Side-chain recognition between a nanobody and ribosomal protein uL23

The target was large ribosomal subunit protein uL23 from a Candidatus Woesearchaeota archaeon: MNPYEILNFPKTTEKAIRIMDSENKLVFSVKRTAKKPEIKKAVETAFKVKVERVRTLITPQGEKKAYITLTKDTPAMDLASDLGIM

The starting binder was a 120-residue nanobody: EVQLAESGGGLVEPGGSLRLSCAASGRTSGIIIMGWGRQAPGKQRELVATIFRGGRILYVDSVKGRFTISRDNAKNTVYLQMNSLKPEDTAVYYCNAVTILGGAGQERSWGQGTQVTVSS

Modelled complex:
Amino acid sequence: MNPYEILNFPKTTEKAIRIMDSENKLVFSVKRTAKKPEIKKAVETAFKVKVERVRTLITPQGEKKAYITLTKDTPAMDLASDLGIM
Amino acid sequence: EVQLAESGGGLVEPGGSLRLSCAASGRTSGIIIMGWGRQAPGKQRELVATIFRGGRILYVDSVKGRFTISRDNAKNTVYLQMNSLKPEDTAVYYCNAVTILGGAGQERSWGQGTQVTVSS
């Protein structure tokens, strides 16, 4: 799996930061064509974490965002700190 | 705005090495990602190596073990050490950065590119 075919960058909006803490989720911009199983594998491969669930939406601007729920063994805030977005 | 300046490209024989540099200037305090992409003739640009502000590093599979990204935080500069170069590595290499713009915005910026040619 090549994460660069799937992941663009993490989102660091106030909403994205809030749900890291409250819902154990990270938000990523992803390739428009990326499917949920591919996103799960890309995140797990890139960051060596376990993903519980992926949800996606496409914004009016055409950006695909992925809401990535991590298992409770992997606090989203810890990964965000490791990436330098917290 | 962030300005990115690449250097270090050139012509090299297969098996050779090159070291690319990219200096960031301007509003650098919001940079969360720096890295390298490349575009070969007739192909789409692809990301090659990424370093996150927190220090996490990612590579595309085709360069793992051959390329090493590093960073000098004091100079806002990233480097790409490219060893064991192959003809398929021939491309224009672009530095890039992802910057927090405040509010909801984030933006990826690209440099002008530096040509790397691997040919016997």
């Amino acid at each position: 799996m090549n994460p660069y075919e799937i992941l663009n960058f993490p989102k660091t909006t106030e909403k994205a930061i809030r749900i890291m803490d409250s819902e154990n989720k990270l938000v990523f911009s992803v390739k428009r064509t990326a499917k949920k199983p591919e996103i799960k594998k890309a995140v797990e491969t890139a960051f060596k974490v376990k993903v519980e669930r992926v949800r996606t939406l496409i914004t009016p601007q055409g950006e695909k965002k992925a809401y990535i729920t991590l298992t409770k063994d992997t606090p989203a805030m810890d990964l965000a700190s490791d990436l330098g977005i917290m | 705005e962030v300005q990115l300046a690449e250097s270090g490209g050139g012509l090299v024989e297969p098996g050779g090495s090159l070291r690319l540099s990219c200096a960031a200037s301007g509003r650098t305090s919001g940079i969360i990602i720096m890295g390298w992409g490349r575009q070969a003739p007739g192909k789409q640009r692809e990301l090659v190596a990424t370093i996150f502000r927190g220090g996490r590093i990612l590579y595309v599979d085709s360069v793992k073990g051959r390329f090493t990204i590093s960073r000098d935080n004091a100079k806002n500069t990233v480097y790409l050490q490219m060893n064991s170069l192959k003809p398929e590595d021939t491309a224009v290499y672009y530095c890039n950065a992802v910057t927090i713009l405040g509010g909801a915005g984030q933006e990826r910026s690209w440099g002008q590119g530096t040509q790397v040619t691997v040919s016997s």

All structures and binding effects described here were computed rather than measured. Residues are numbered sequentially along each chain, without an antibody numbering scheme.

The site had three parts. Target Y4 lay against binder L47, T50, L58 and V60. The binder's CDR2 loop also covered target A46, F47 and D82 to G84, while CDR1 touched target F9 and I85. CDR3 ran along the target strand and loop from N8 to T12. Every substitution was made in the binder, on the best design so far, and was carried forward only where stated.

The first mutant, Y59V+I100W, had a far looser predicted hold than the starting design. Binder Y59 in CDR2 had only grazed target Y4, while I100 in CDR3 had rested on target T12. No reliable complex emerged, and the effects of the two substitutions could not be separated.

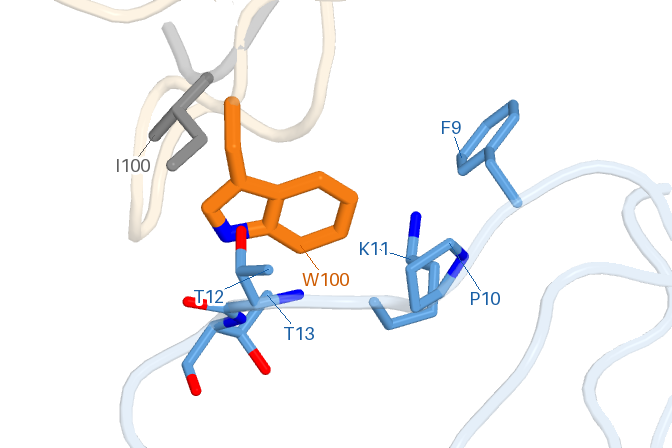
I100W laid onto the earlier pose near target F9 to T13, with the old side chain gray, the new one orange and target residues blue. Only one of the repeated predictions is pictured each time, with dashes for its possible hydrogen bonds; a bond that most other predictions lack is treated as absent in the text.

Judged against the starting design, G54R conferred greatly diminished predicted binding. Binder G54 in CDR2 had formed a backbone-to-backbone hydrogen bond with target L83, and the mutant could not be placed with confidence. Such a close approach may have required glycine's small size or conformational freedom.

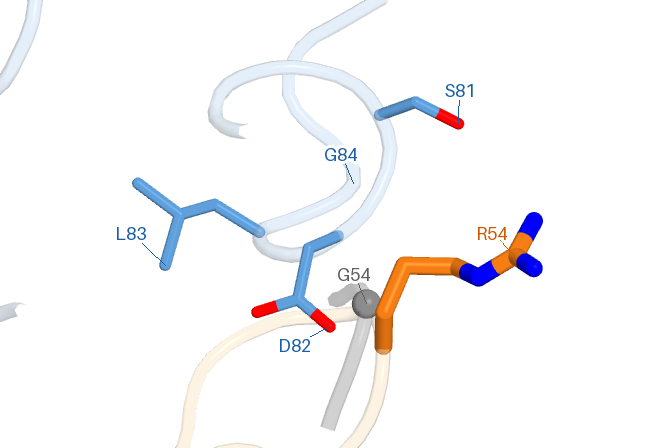
G54R beside target S81 to G84.

In terms of predicted binding, R53K was a large step backward. Binder R53 in CDR2 had hydrogen-bonded to the backbone of target L83 and G84 and lain against G84. Lysine kept the charge but gave no dependable pose, suggesting that arginine's shape or hydrogen-bonding pattern mattered.

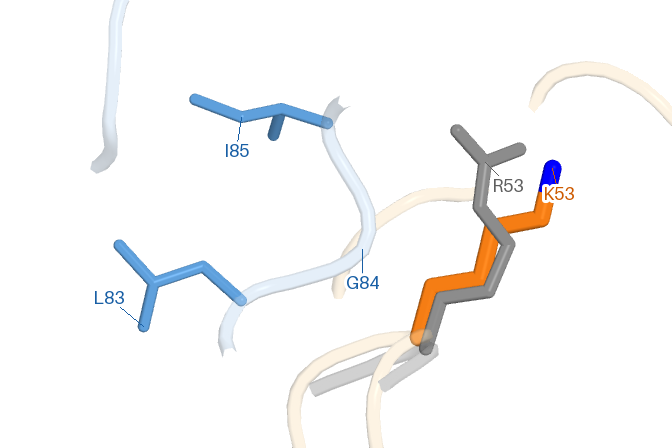
R53K beside target L83, G84 and I85.

The I32N mutant was predicted to bind less tightly than the starting design. Binder I32 in CDR1 had made a nonpolar contact with target I85. A polar amide was probably a poor partner for that side chain, although the mutant's placement was too uncertain to show this.

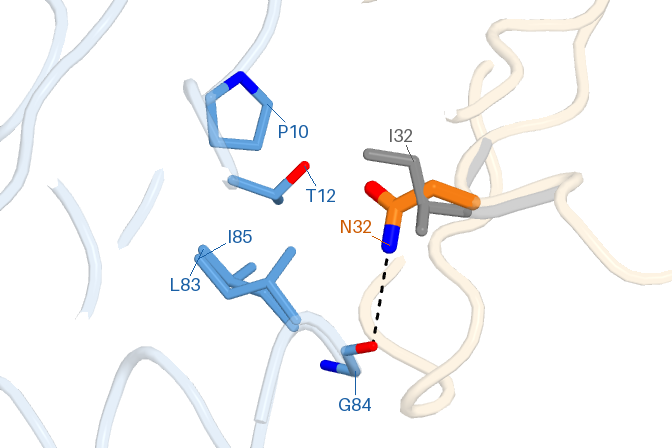
I32N near target P10, T12 and L83 to I85.

For G54E, the prediction was sharply reduced binding. No credible pose remained to support the binder's backbone bond to target L83. Since both charges had now fared badly here, the loss of glycine seemed a likelier cause than electrostatics.

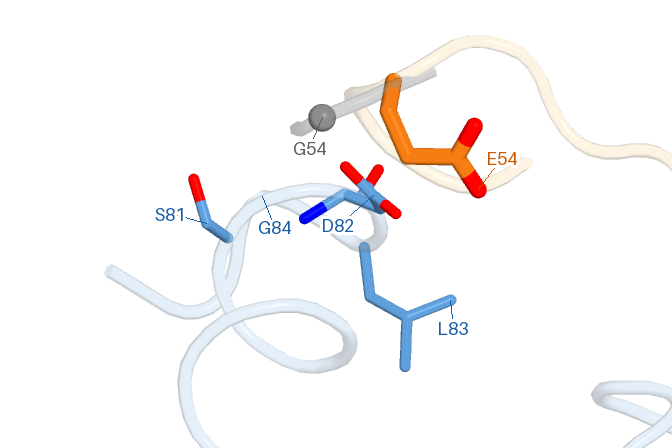
G54E beside target S81 to G84.

The I100L substitution badly hurt modelled binding. Leucine matched the size of the isoleucine that had touched target T12, but branched one carbon farther from the backbone. Shape may have mattered, though no trustworthy complex was available to explain so large an effect.

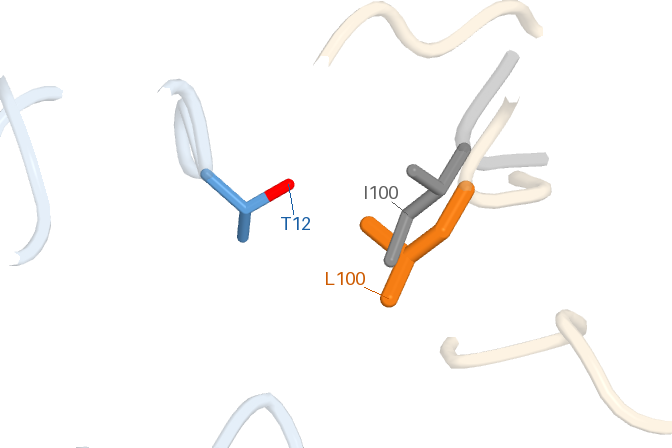
I100L beside target T12.

With I32V, the binder's predicted hold became far looser. Valine shortened the side chain facing target I85 by one carbon, and the binding mode became uncertain. Together with I32N, this suggested a need for isoleucine's nonpolar reach, without explaining why the milder substitution cost more.

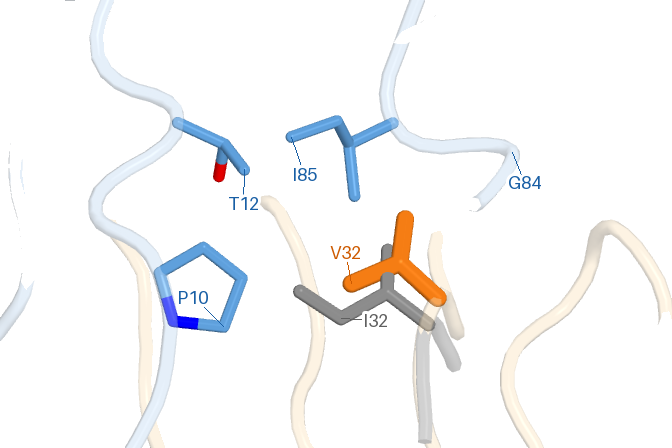
I32V near target P10, T12, G84 and I85.

Compared with the starting design, R56F conferred diminished predicted binding. Binder R56 in CDR2 had lain against target F47 and L83, hydrogen-bonded to the F47 backbone and formed a salt bridge with target D82. Phenylalanine gave no reliable pose; its rigid ring perhaps fitted poorly where a flexible chain had lain.

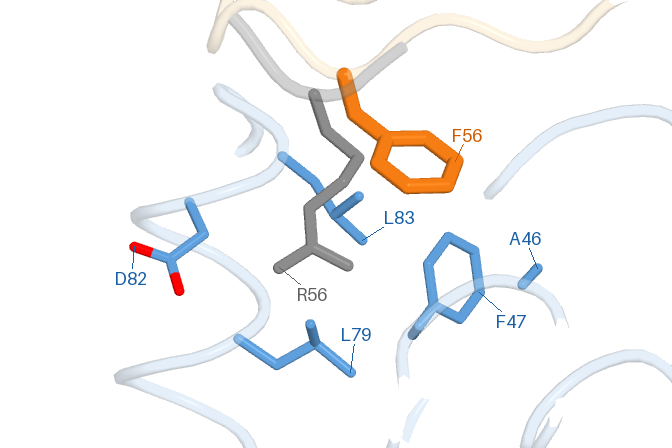
R56F among target A46, F47, L79, D82 and L83.

For computed binding, R108T was a major setback. Binder R108 in CDR3 had hydrogen-bonded to the backbone of target N8. Threonine was presumably too short to span that distance, but the mutant could not be confidently positioned.

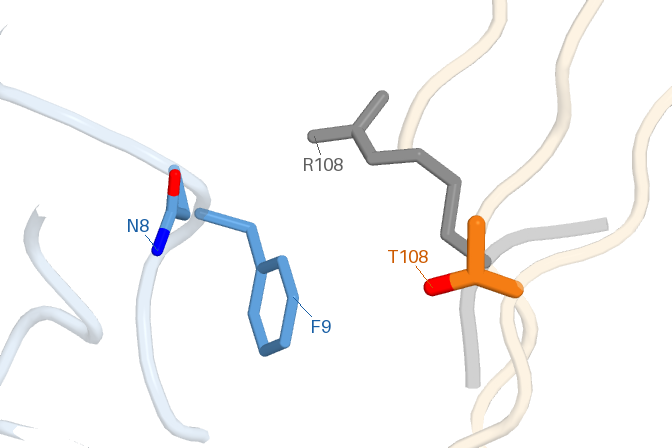
R108T laid onto the earlier pose near target N8 and F9.

The I100N mutant was expected to bind less tightly than the starting design. Where isoleucine had packed against target T12, asparagine only brushed T12 and I85. Binder I33 gained contact with target P10, but binder R56 and L58 lost their packing on target F47, and binder V98 lost target F9. A poorer local fit appeared to have disturbed the wider interface.

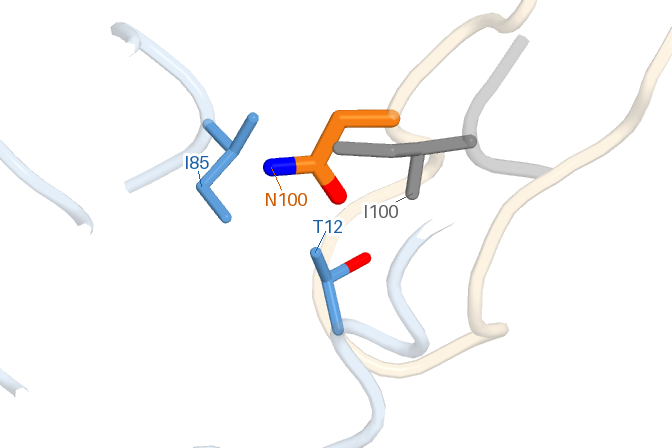
I100N near target T12 and I85.

For Q106E, the prediction was enhanced binding. Like the glutamine before it, this CDR3 glutamate lay against target F9 and K11 and hydrogen-bonded to the backbone and side chain of target T12. It added a salt bridge with K11, which plausibly outweighed a lost hydrogen bond to the target P10 backbone and lost packing between binder L58 and target F47. This mutant became the best design so far.

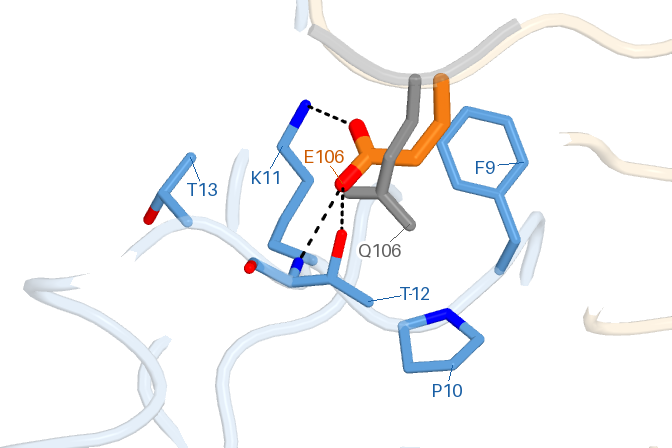
Q106E along target F9 to T13.

The I33P+G54K pair severely hurt predicted binding relative to the Q106E design. Binder I33 in CDR1 had rested on target F9, and binder G54 had bonded to target L83. No convincing complex remained. Proline could have distorted the backbone and lysine could have crowded CDR2, but neither was tested alone.

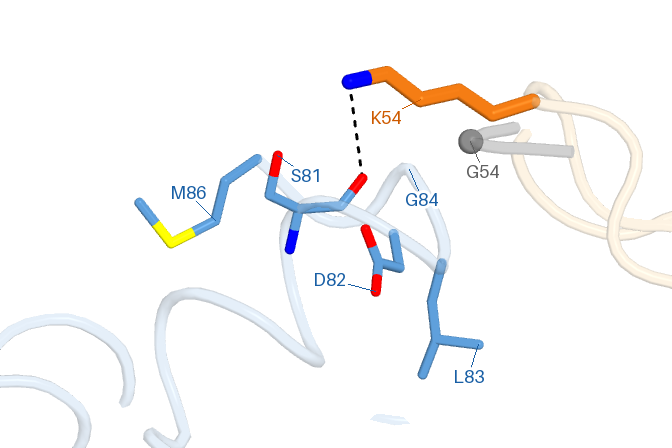
G54K near target S81 to G84 and M86.

With T50Y+G54M, the modelled hold was far looser. Binder T50 in CDR2 had both packed against and hydrogen-bonded to target Y4, where a bulky tyrosine may not have fitted. The pose was unresolved, however, and losing the glycine opposite target L83 might have been enough by itself.

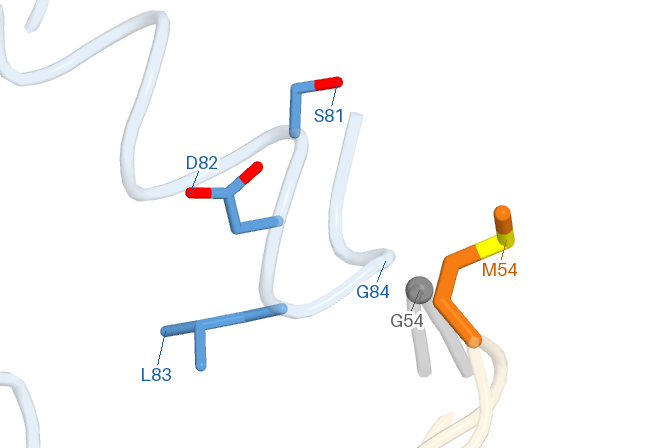
G54M beside target S81 to G84.

Judged against the best design so far, R56I conferred essentially no change in predicted binding. Isoleucine gave up the salt bridge to target D82 and the hydrogen bond to target F47, yet still packed against F47, D82 and L83. Contact with target P10 passed from binder F52 to binder I32. Given the result with phenylalanine, aliphatic packing seemed to be what position 56 chiefly supplied. The substitution was not kept.

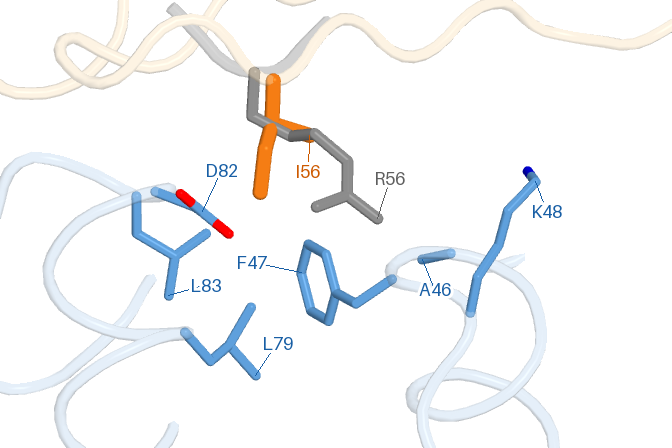
R56I among target A46, F47, K48, L79, D82 and L83.

In terms of predicted binding, I100T was an improvement over the Q106E design. Threonine preserved the packing on target T12 and added a hydrogen bond to it. It branched close to the backbone, as isoleucine did, and may therefore have placed its polar group better than asparagine had. The best design so far now carried I100T+Q106E.

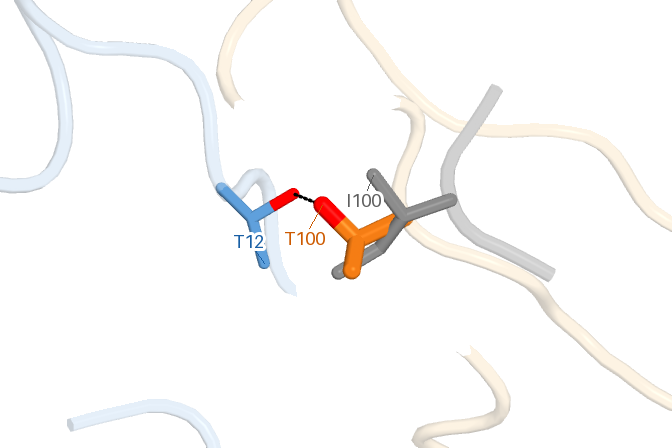
I100T beside target T12.

The G54F+E106P mutant was predicted to bind far less tightly than that design. Proline could not reproduce the glutamate's salt bridge to target K11 or its side-chain hydrogen bonds to target T12, while phenylalanine replaced the glycine facing target L83. Either could have accounted for the lack of a settled pose.

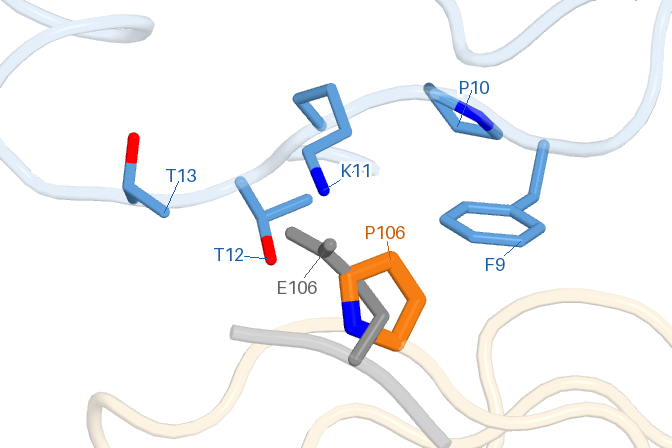
E106P along target F9 to T13.

For R56I, now tested on the I100T+Q106E design, the prediction was no appreciable effect on binding. Packing on target F47, D82 and L83 again appeared to make up for arginine's lost polar contacts. The best design so far retained R56.

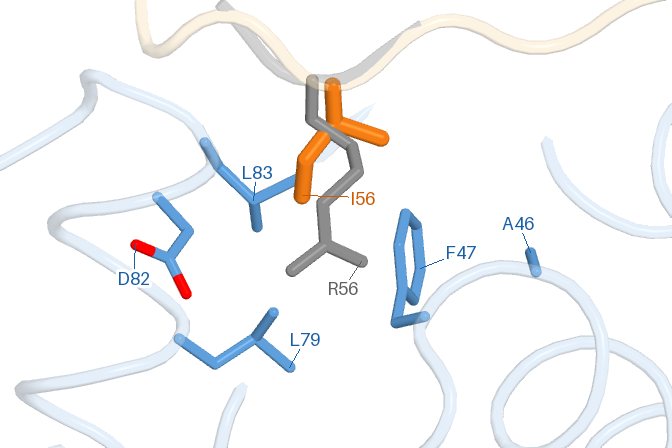
R56I among target A46, F47, L79, D82 and L83.

The I33P+G54R pair badly hurt predicted binding relative to the best design so far. Binder I33 had lain against target F9, and binder G54 had made its backbone hydrogen bond to target L83; the mutant could not be reliably placed. G54R alone had been very costly in the starting design and may have sufficed here, leaving the proline's share unknown.

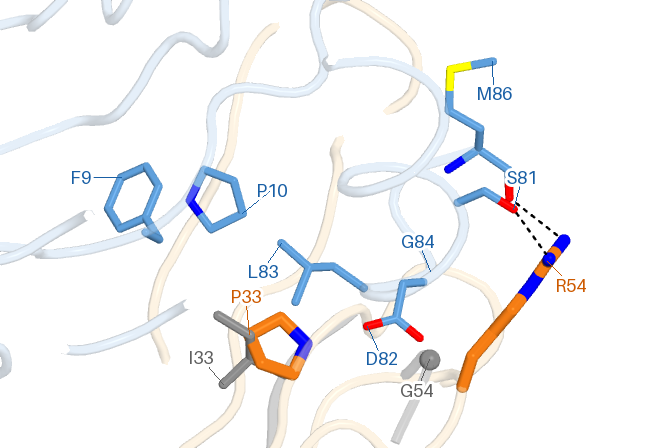
I33P and G54R near target F9, P10, S81 to G84 and M86.

With R56I+T100D, the binder's predicted hold became tighter, and both substitutions were kept. Binder I56 lay against target F47, D82 and L83, while binder D100, like threonine, touched and hydrogen-bonded to target T12. Because R56I alone had been neutral on the same design, the gain pointed to aspartate, alone or in concert with I56. A carboxylate may have accepted a stronger hydrogen bond than a hydroxyl or an amide, but the contacts did not establish why it did better.

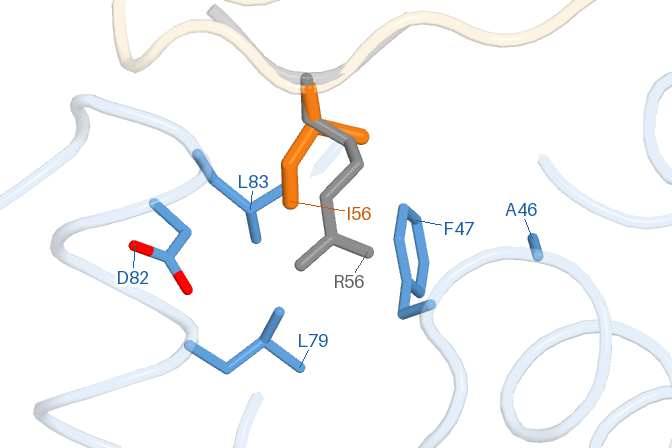
R56I with target A46, F47, L79, D82 and L83.

The best design overall carried R56I+T100D+Q106E, with a confidently modelled interface and far better predicted binding than the start: EVQLAESGGGLVEPGGSLRLSCAASGRTSGIIIMGWGRQAPGKQRELVATIFRGGIILYVDSVKGRFTISRDNAKNTVYLQMNSLKPEDTAVYYCNAVTDLGGAGEERSWGQGTQVTVSS

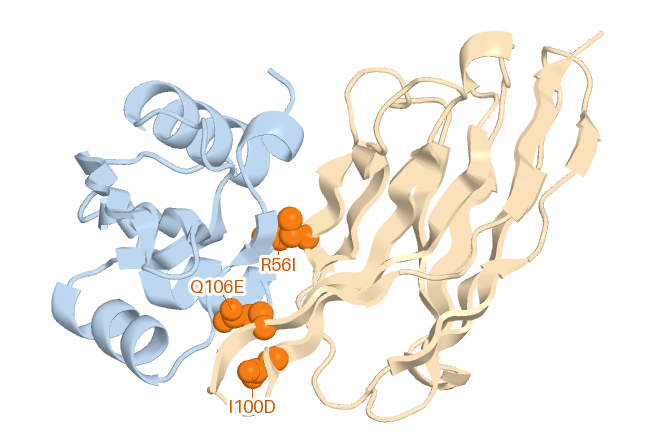
The final complex, with the target pale blue, the binder pale orange and side chains that differ from the start as orange spheres.

Along target K11 and T12, the predictions favored acidic partners in CDR3: glutamate at binder position 106 to pair with the lysine, and aspartate at 100, ahead of threonine, to hydrogen-bond with T12. Leucine and asparagine at 100 were disfavored, though both were tested only alongside Q106. Binder E106 also ended near the like charge of target E63, a reason for caution about adding more acid there.

Around target F47 and D82 to I85, the predictions favored close fit, with glycine at binder position 54, arginine at 53 and isoleucine at 32. Position 56 accepted arginine or isoleucine, but phenylalanine did worse. Binder R108 was best left reaching target N8. The binder's contacts through L47, T50, L58 and V60 to target Y4, I33 and V98 to target F9, and F52 to target P10, F47 and L83 were all present in the final design, although none of those residues was varied alone. The clearest things to avoid, on these predictions, were a large side chain at binder position 54 and seemingly conservative exchanges such as I32V, R53K and I100L.